Q: The target is a thioesterase family protein from Actinomycetes, with this sequence: MGRWRLGLFTAEHHLAYYSELREGDSFSVHARVLDRSDKAVHMMTFLLDRERDRLSNTLEILLVHVDLEQRRATPLPRDIATALDGFLAMSAALGWDAPTCGAMRIRR

The starting nanobody, numbered sequentially along its chain, is: QVQLQESGGGLVQAGGSLRLSCAASGIIYGIDNAAWYRQTPGKQRERIAIIYFLGITDYVDSVKGRFTISRDDAKNTMYLQMNSLIPEDTAVYYCNLAEYRRRDDERFWGRGTQVTVSS

The predicted pose of the binder on its target:
Amino acid sequence: MGRWRLGLFTAEHHLAYYSELREGDSFSVHARVLDRSDKAVHMMTFLLDRERDRLSNTLEILLVHVDLEQRRATPLPRDIATALDGFLAMSAALGWDAPTCGAMRIRR
Amino acid sequence: QVQLQESGGGLVQAGGSLRLSCAASGIIYGIDNAAWYRQTPGKQRERIAIIYFLGITDYVDSVKGRFTISRDDAKNTMYLQMNSLIPEDTAVYYCNLAEYRRRDDERFWGRGTQVTVSS
Repeated sequence: MGRWRLGLFTAEHHLAYYSELREGDSFSVHARVLDRSDKAVHMMTFLLDRERDRLSNTLEILLVHVDLEQRRATPLPRDIATALDGFLAMSAALGWDAPTCGAMRIRR
Repeated sequence: QVQLQESGGGLVQAGGSLRLSCAASGIIYGIDNAAWYRQTPGKQRERIAIIYFLGITDYVDSVKGRFTISRDDAKNTMYLQMNSLIPEDTAVYYCNLAEYRRRDDERFWGRGTQVTVSS
């Protein structure tokens, strides 16, 4: 009897703060997928202060798909990989470079 | 005192391109965020593009894919590249920005530049 034990492991993250967000302020969160391999995803999220039109913070993350029983990286499910490719295309169409830290990349 | 100077407006045929510039003087702490607005007679001024700190941009649907906002922080200048212009883009274009100050919500406006797109 097999059981699926899959998880996403945060391999790296980088959080940068640019302006404070005050209690009660309106905000929005946006995400870009920057890269993926068969087993890993590189992405960034942005917290935008909607009261002042300011960037509050960015969170750059490297995630690895892991088989929790075998405790090793394992290929992303096909449907997830397909969805990530769609998000990659959306990210590429935005016309601005993600403000990455420069030290984080998927190791192949 | 922060002052904004728009330039690059004028008359252009449909399908053509223009590049608007917005030069800021009197900036002490740098530009935090900047935007372009446009207004036609009898209508409310609308924001059409914004560029946040670190270059993040957003646009209204009517200009996505045709207009590009950018900034040159060394020159304290913001730009709007306008491609594939149509007569409906005819308007006065205003630049607007906030200076990088932690607790200052003040925004500054340019005087506007006319863009006229002929069919």

A: All structures and outcomes here are computed, with changes in binding judged by a prediction model's score for the interface and not by experiment.

Q: What happens with Leu54→Gln and Thr57→Pro in the binder?

A: The candidate is inferior to the starting design by the score. Binder Leu54 and Thr57 sit in CDR2, the first resting against target Tyr18, Leu55 and Pro99, the second touching and hydrogen-bonding to target Trp96. The variant has no reliable placement, so its contacts are unknown.

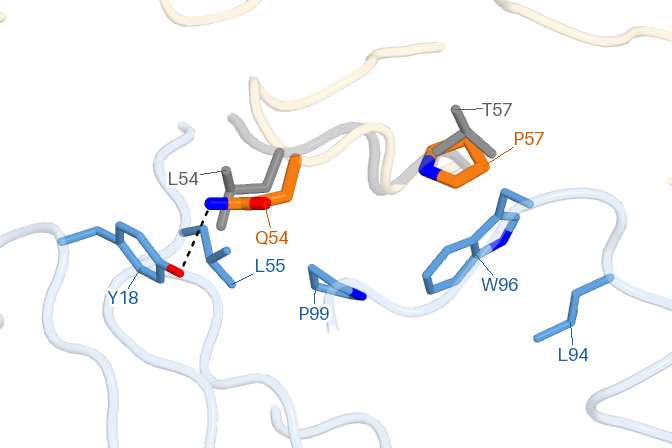
Leu54→Gln and Thr57→Pro, with old side chains gray, new ones orange, and target residues including Tyr18, Leu55 and Trp96 blue. Only one of the repeated predictions is pictured each time, with dashes for its possible hydrogen bonds; the description keeps to bonds found in a majority of the models.

Q: And Asn33→Tyr with Asp104→Ala?

A: By the score, this is far inferior. In CDR1, Asn33 hydrogen-bonds to the backbone of target Arg52 and Asp53, while Asp104 in CDR3 only grazes target Arg54. A bulky ring may not fit so near the backbone, though the new pose is uncertain and either substitution could contribute.

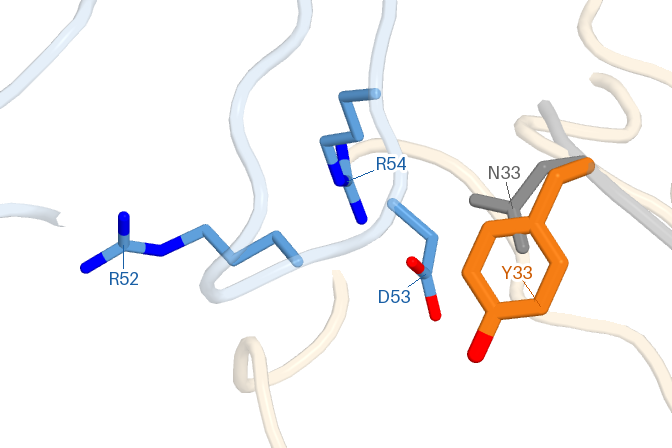
Asn33→Tyr, overlaid on the earlier pose beside target Arg52, Asp53 and Arg54.

Q: How about Asp32→Val and Phe53→Tyr?

A: That pair scores as far inferior. Valine cannot keep the salt bridge from CDR1's Asp32 to target Arg54, and tyrosine adds a hydroxyl to the CDR2 ring lying against target Tyr18. The lost charge is a plausible cause, but no dependable pose confirms it.

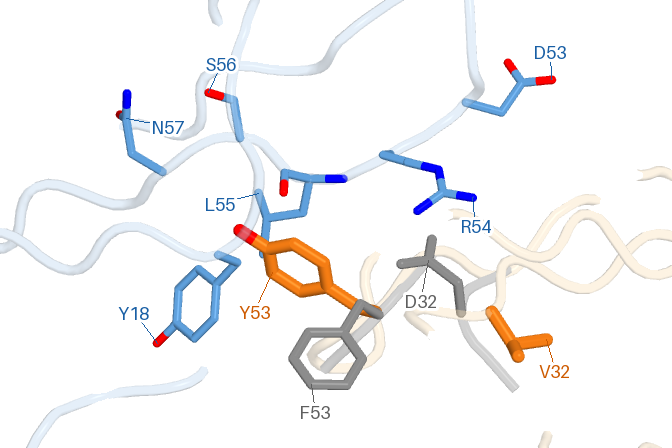
Asp32→Val and Phe53→Tyr on the earlier pose, with target Tyr18, Arg54 and Leu55.

Q: What does Leu54→Gln do alone?

A: It is inferior by the score, so it does harm without the proline. The variant cannot be placed with confidence, but a polar amide probably suits the greasy patch of target Tyr18, Leu55 and Pro99 less well than leucine does.

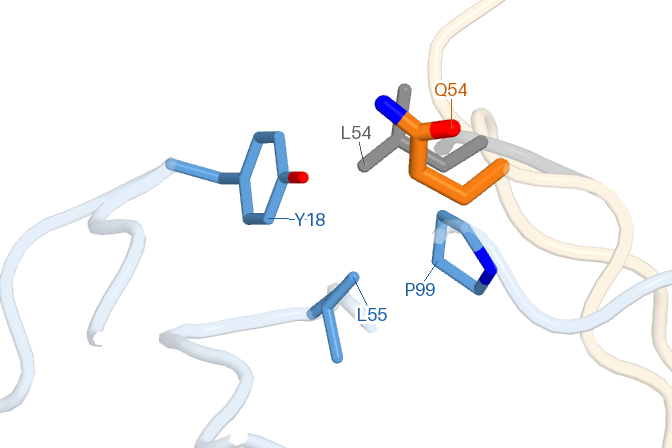
Leu54→Gln beside target Tyr18, Leu55 and Pro99.

Q: What about Asp32→Phe with Tyr100→Leu?

A: The score rates it far inferior, and its pose is unresolved. Tyr100 in CDR3 only brushes target Tyr18, whereas replacing binder Asp32 again removes a charged partner of target Arg54. That suggests the acid matters, although neither candidate isolates it.

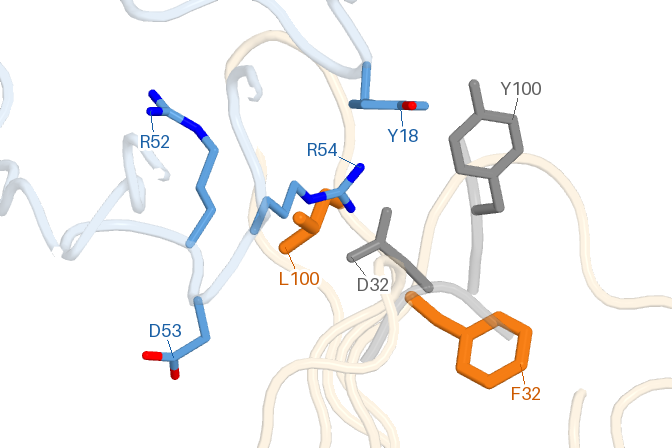
Asp32→Phe and Tyr100→Leu, superimposed on the earlier pose near target Tyr18 and Arg54.

Q: How does Gly55→Glu fare?

A: It comes out inferior by the score. This CDR2 glycine hardly reaches target Trp96, and the variant has no trustworthy pose, so contacts do not explain the result. The loop may need glycine's backbone flexibility.

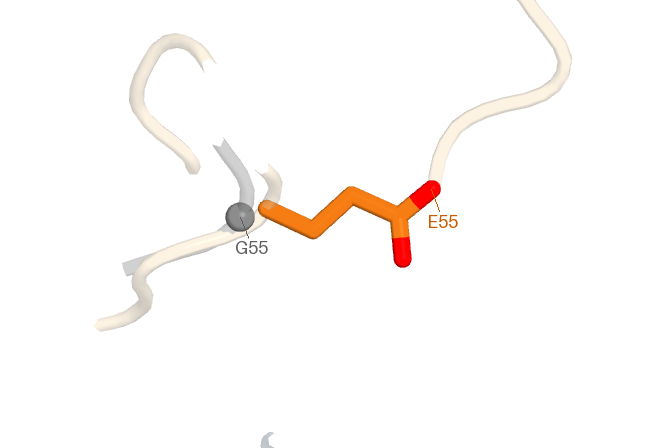
Gly55→Glu, with no target residue near enough to draw.

Q: And Ile28→Val?

A: That is also inferior by the score. Ile28 in CDR1 has no stable contact with the target, and the valine variant's placement is uncertain. Any effect of the missing carbon may be indirect, perhaps through loop shape.

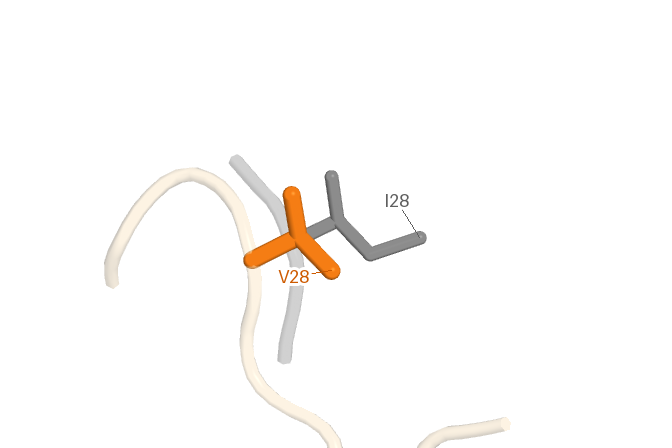
Ile28→Val, with no target residue within drawing range.

Q: What comes of Tyr52→Asp plus Gly55→Asn?

A: The result is far inferior by the score, with no settled pose. Tyr52 in CDR2 lies against target Leu48, Asp53 and Arg54 and hydrogen-bonds to target Arg50. Aspartate gives up the ring and might repel target Asp53. Losing binder Gly55 could add to the cost.

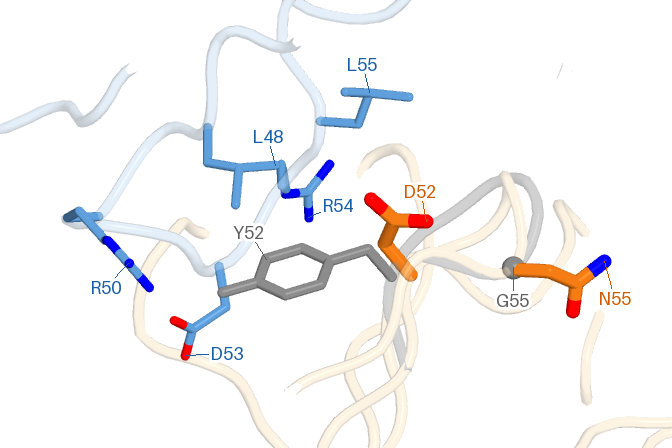
Tyr52→Asp and Gly55→Asn on the earlier pose, with target Leu48, Arg50, Asp53 and Arg54.

Q: What about Phe53→Trp and Arg102→Trp?

A: Together they are far inferior by the score. Binder Phe53 leans on target Tyr18, and Arg102 in CDR3 only skims target Arg22 and Arg54. The large indole rings may be hard to accommodate, but without a reliable pose that is a guess.

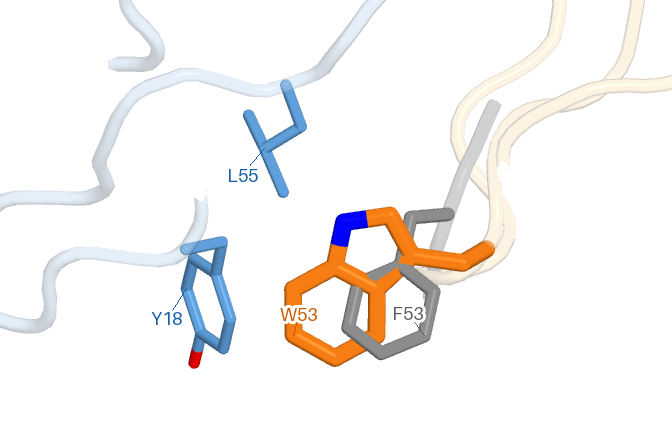
Phe53→Trp, overlaid on the earlier pose near target Tyr18 and Leu55.

Q: And Leu54→Asp with Tyr100→His?

A: This candidate scores as far inferior and cannot be placed reliably. Burying a charge against target Leu55 and Pro99 should be costly, which agrees with the glutamine result. Binder Tyr100 has only a marginal contact to lose, but histidine may share the blame.

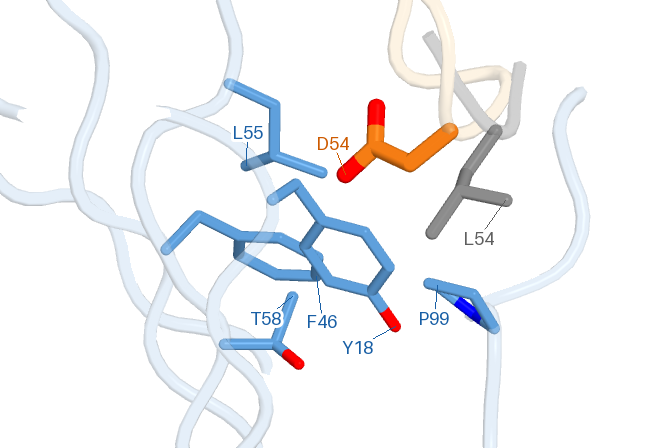
Leu54→Asp on the earlier pose, amid target Tyr18, Phe46, Leu55 and Pro99.

Q: How do Tyr52→Trp and Ile56→Phe do?

A: They are far inferior by the score, leaving the starting design as the running best. Ile56 in CDR2 nestles against target Phe46, Leu55 and Trp96, and binder Tyr52 covers target Leu48. Both substitutions enlarge side chains already in contact, so crowding is plausible, though the new pose is unclear.

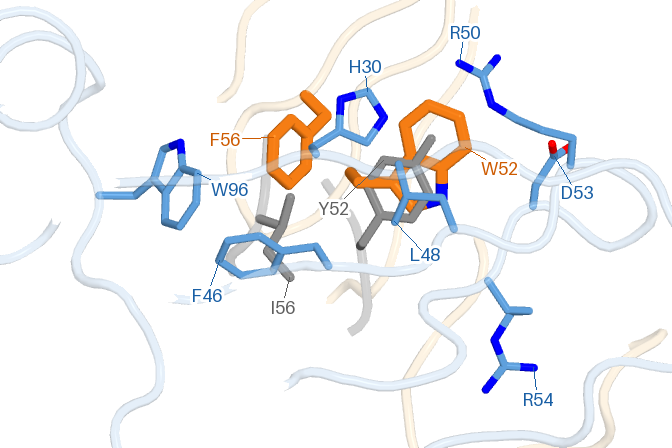
Tyr52→Trp and Ile56→Phe near target Phe46, Leu48, Arg50 and Trp96.

Q: What happens with Tyr52→Phe and Thr57→Pro?

A: This candidate is superior by the score and becomes the running best. Binder Phe52 keeps the ring against target Leu48, Asp53 and Arg54, and binder Pro57 still meets target Trp96. Both positions lose their hydrogen bonds, as does binder Asn33 with target Arg52. Meanwhile, salt bridges appear from binder Asp58 to target Arg50 and from binder Asp104 to target Arg22 and Arg54.

Dropping the hydroxyl may free target Arg50 for a charged partner, and proline may stiffen CDR2, but neither substitution is tested alone.

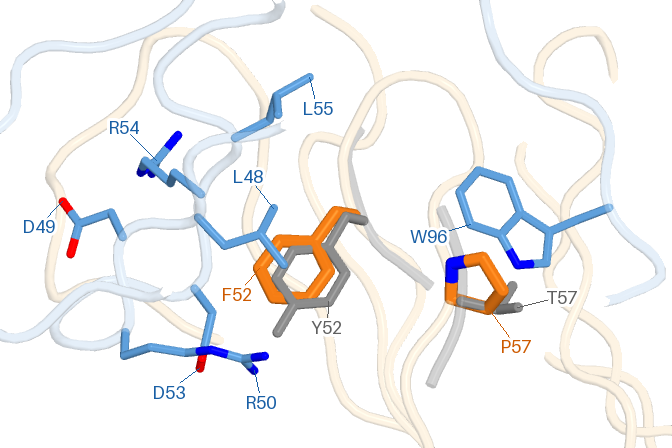
Tyr52→Phe and Thr57→Pro with target Leu48, Arg50, Asp53, Arg54 and Trp96.

Q: On that background, what does Phe53→Lys do?

A: The score rates it superior, and it is carried forward. Where phenylalanine touches target Tyr18, lysine reaches both Tyr18 and Leu55 of the target. No salt bridge appears, so the benefit may come from a slim, flexible chain fitting this surface better than a ring.

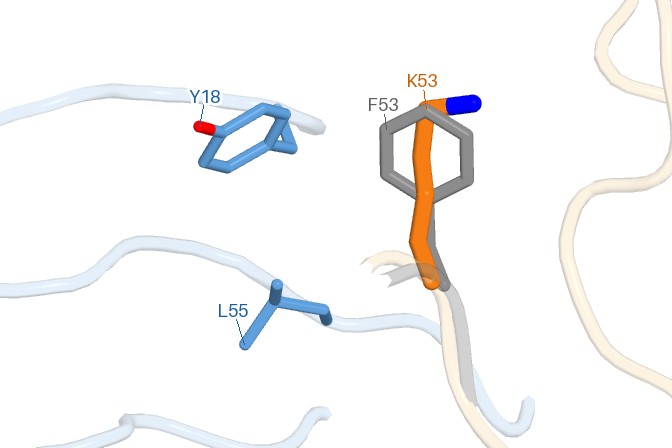
Phe53→Lys beside target Tyr18 and Leu55.

Q: How about Asn33→Leu and Tyr100→Gln?

A: Against the running best, they score as far inferior, with no dependable pose. Leucine's side chain cannot reproduce binder Asn33's hydrogen bond to the backbone of target Asp53, while binder Tyr100 only brushes target Tyr18 and Arg54. Both replacements of the asparagine point to a need for a small polar residue, though each comes with another substitution.

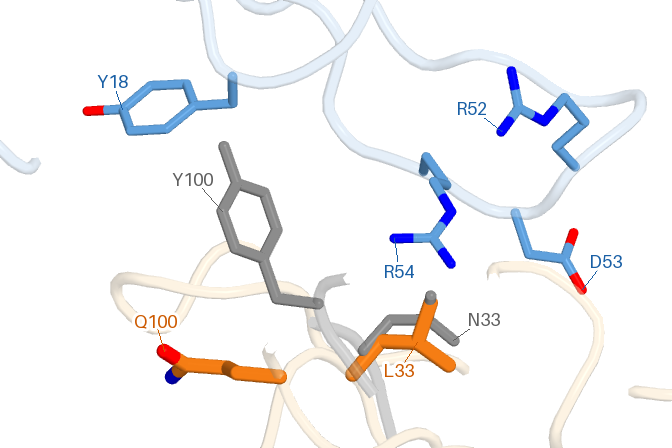
Asn33→Leu and Tyr100→Gln near target Tyr18, Arg52, Asp53 and Arg54.

Q: And Asp104→Gly with Asp105→Glu?

A: The candidate is about level by the score and is not kept. In the running best, binder Asp104 now only grazes target Arg54, and glycine makes no lasting contact. Binder Asp105's salt bridge to target Arg52 fades to a light touch with glutamate. Elsewhere, binder Tyr100 gains contact with target Arg54, and binder Lys53 leaves target Tyr18. These CDR3 aspartates appear replaceable.

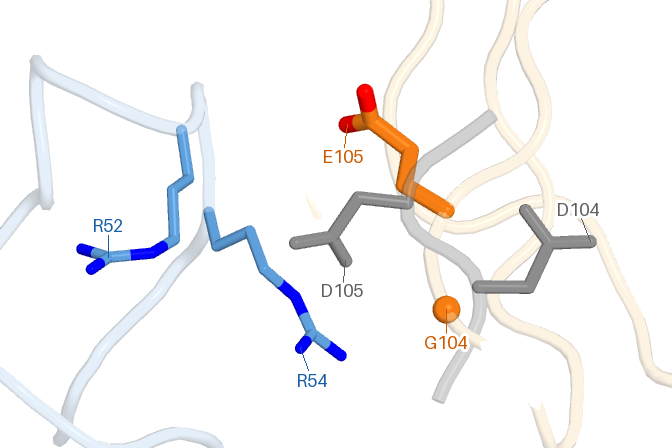
Asp104→Gly and Asp105→Glu beside target Arg52 and Arg54.

Q: What comes of Ile56→Met and Asp58→Glu?

A: Superior by the score, this pair becomes the running best. Binder Met56 keeps target Phe46 and Trp96, gives up Leu55 and reaches His30 and Leu48. Glu58, also in CDR2, preserves the salt bridge to target Arg50. Binder Tyr100 settles against target Tyr18, while binder Asn33 loses its packing against target Asp53 but keeps the hydrogen bond. Unbranched methionine may follow the target's strands better, though the longer acid could also contribute.

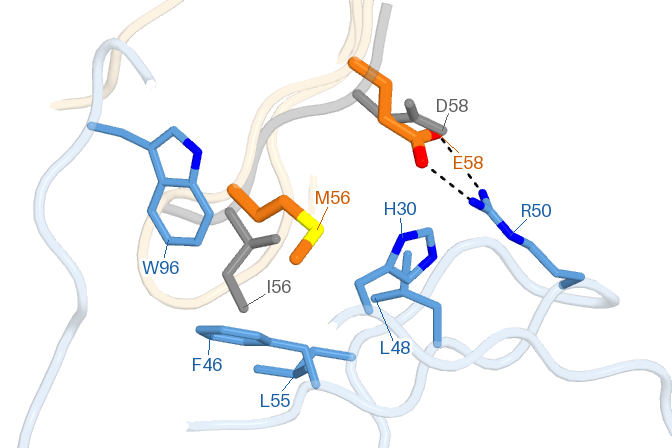
Ile56→Met and Asp58→Glu with target His30, Phe46, Leu48, Arg50 and Trp96.

Q: What about Phe52→Val and Leu54→Tyr?

A: By the score they are far inferior, and the pose is uncertain. Valine probably cannot span target Leu48, Asp53 and Arg54 as the ring does, and tyrosine may be too large or polar for leucine's place against target Tyr18, Leu55 and Pro99. Either could explain the drop.

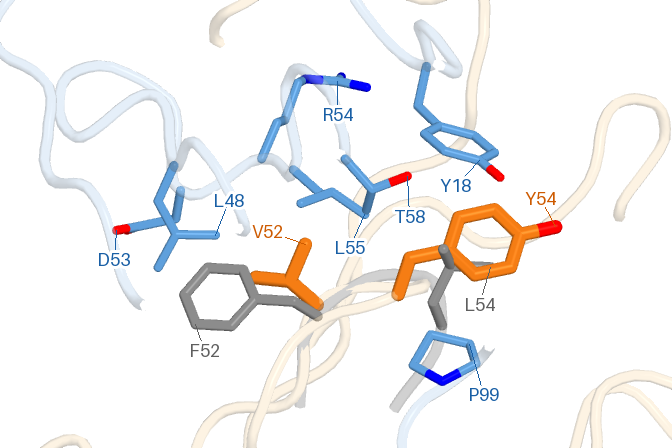
Phe52→Val and Leu54→Tyr on the earlier pose, with target Tyr18, Leu48, Leu55 and Pro99.

Q: How do Arg102→Gln and Arg103→Lys fare?

A: They are roughly equivalent by the score, so the running best stands. Binder Arg102 has a backbone hydrogen bond with target Arg54, which glutamine merely brushes. Binder Arg103 now only skims target Glu20, and lysine holds no steady contact. These CDR3 contacts seem to contribute little.

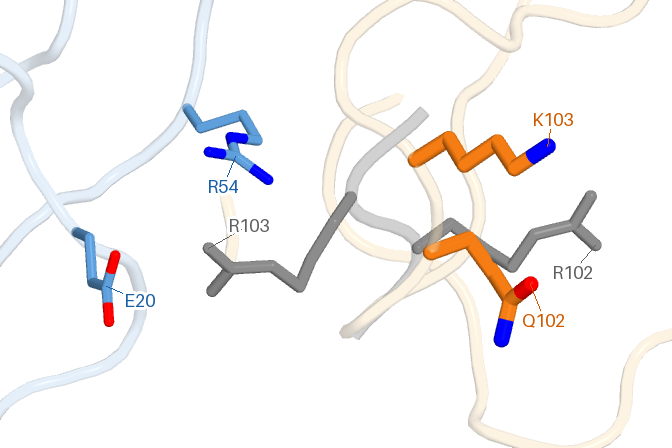
Arg102→Gln and Arg103→Lys near target Glu20 and Arg54.

Q: Which design is best overall?

A: The one carrying Tyr52→Phe, Phe53→Lys, Ile56→Met, Thr57→Pro and Asp58→Glu, all in CDR2. It is far superior to the start by the score, and its interface is predicted with confidence. Its sequence is: QVQLQESGGGLVQAGGSLRLSCAASGIIYGIDNAAWYRQTPGKQRERIAIIFKLGMPEYVDSVKGRFTISRDDAKNTMYLQMNSLIPEDTAVYYCNLAEYRRRDDERFWGRGTQVTVSS

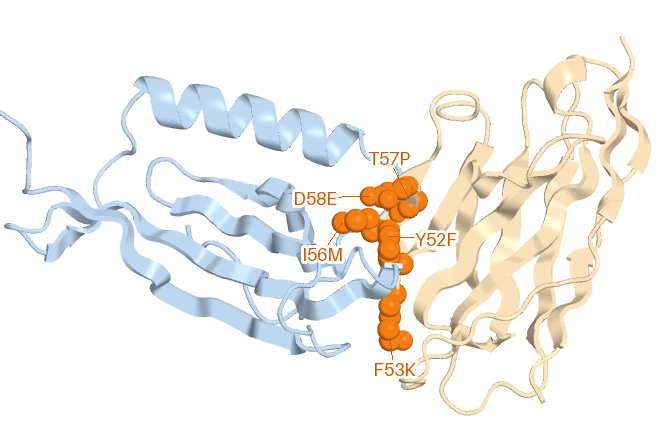
The whole final complex, with the target pale blue, the binder pale orange, and side chains that differ from the start as orange spheres.

Q: What does this target want from a binder?

A: The predictions favor a CDR2 that lays well-sized, mostly nonpolar side chains across the target's strands and nearby loops. That means binder Phe52 on target Leu48, binder Leu54 on target Tyr18, Leu55 and Pro99, binder Met56 on target His30, Phe46, Leu48 and Trp96, and binder Pro57 on that same tryptophan. Single substitutions support lysine over phenylalanine at binder position 53, and keeping Ile28, Leu54 and Gly55.

Around this core, they favor complementary polar partners: binder Asp32 for target Arg54, an acid at binder position 58 for target Arg50, and binder Asn33 for the backbone of target Asp53. Framework Arg47 and Ile50 also meet that aspartate but are untested. Binder positions 102 to 105 tolerate some change.

The predictions disfavor a polar residue at binder position 54. On the weaker evidence of paired substitutions, they also disfavor replacing binder Asp32 or Asn33, removing the ring at 52, and putting bulkier aromatics at 52, 53, 54 or 56.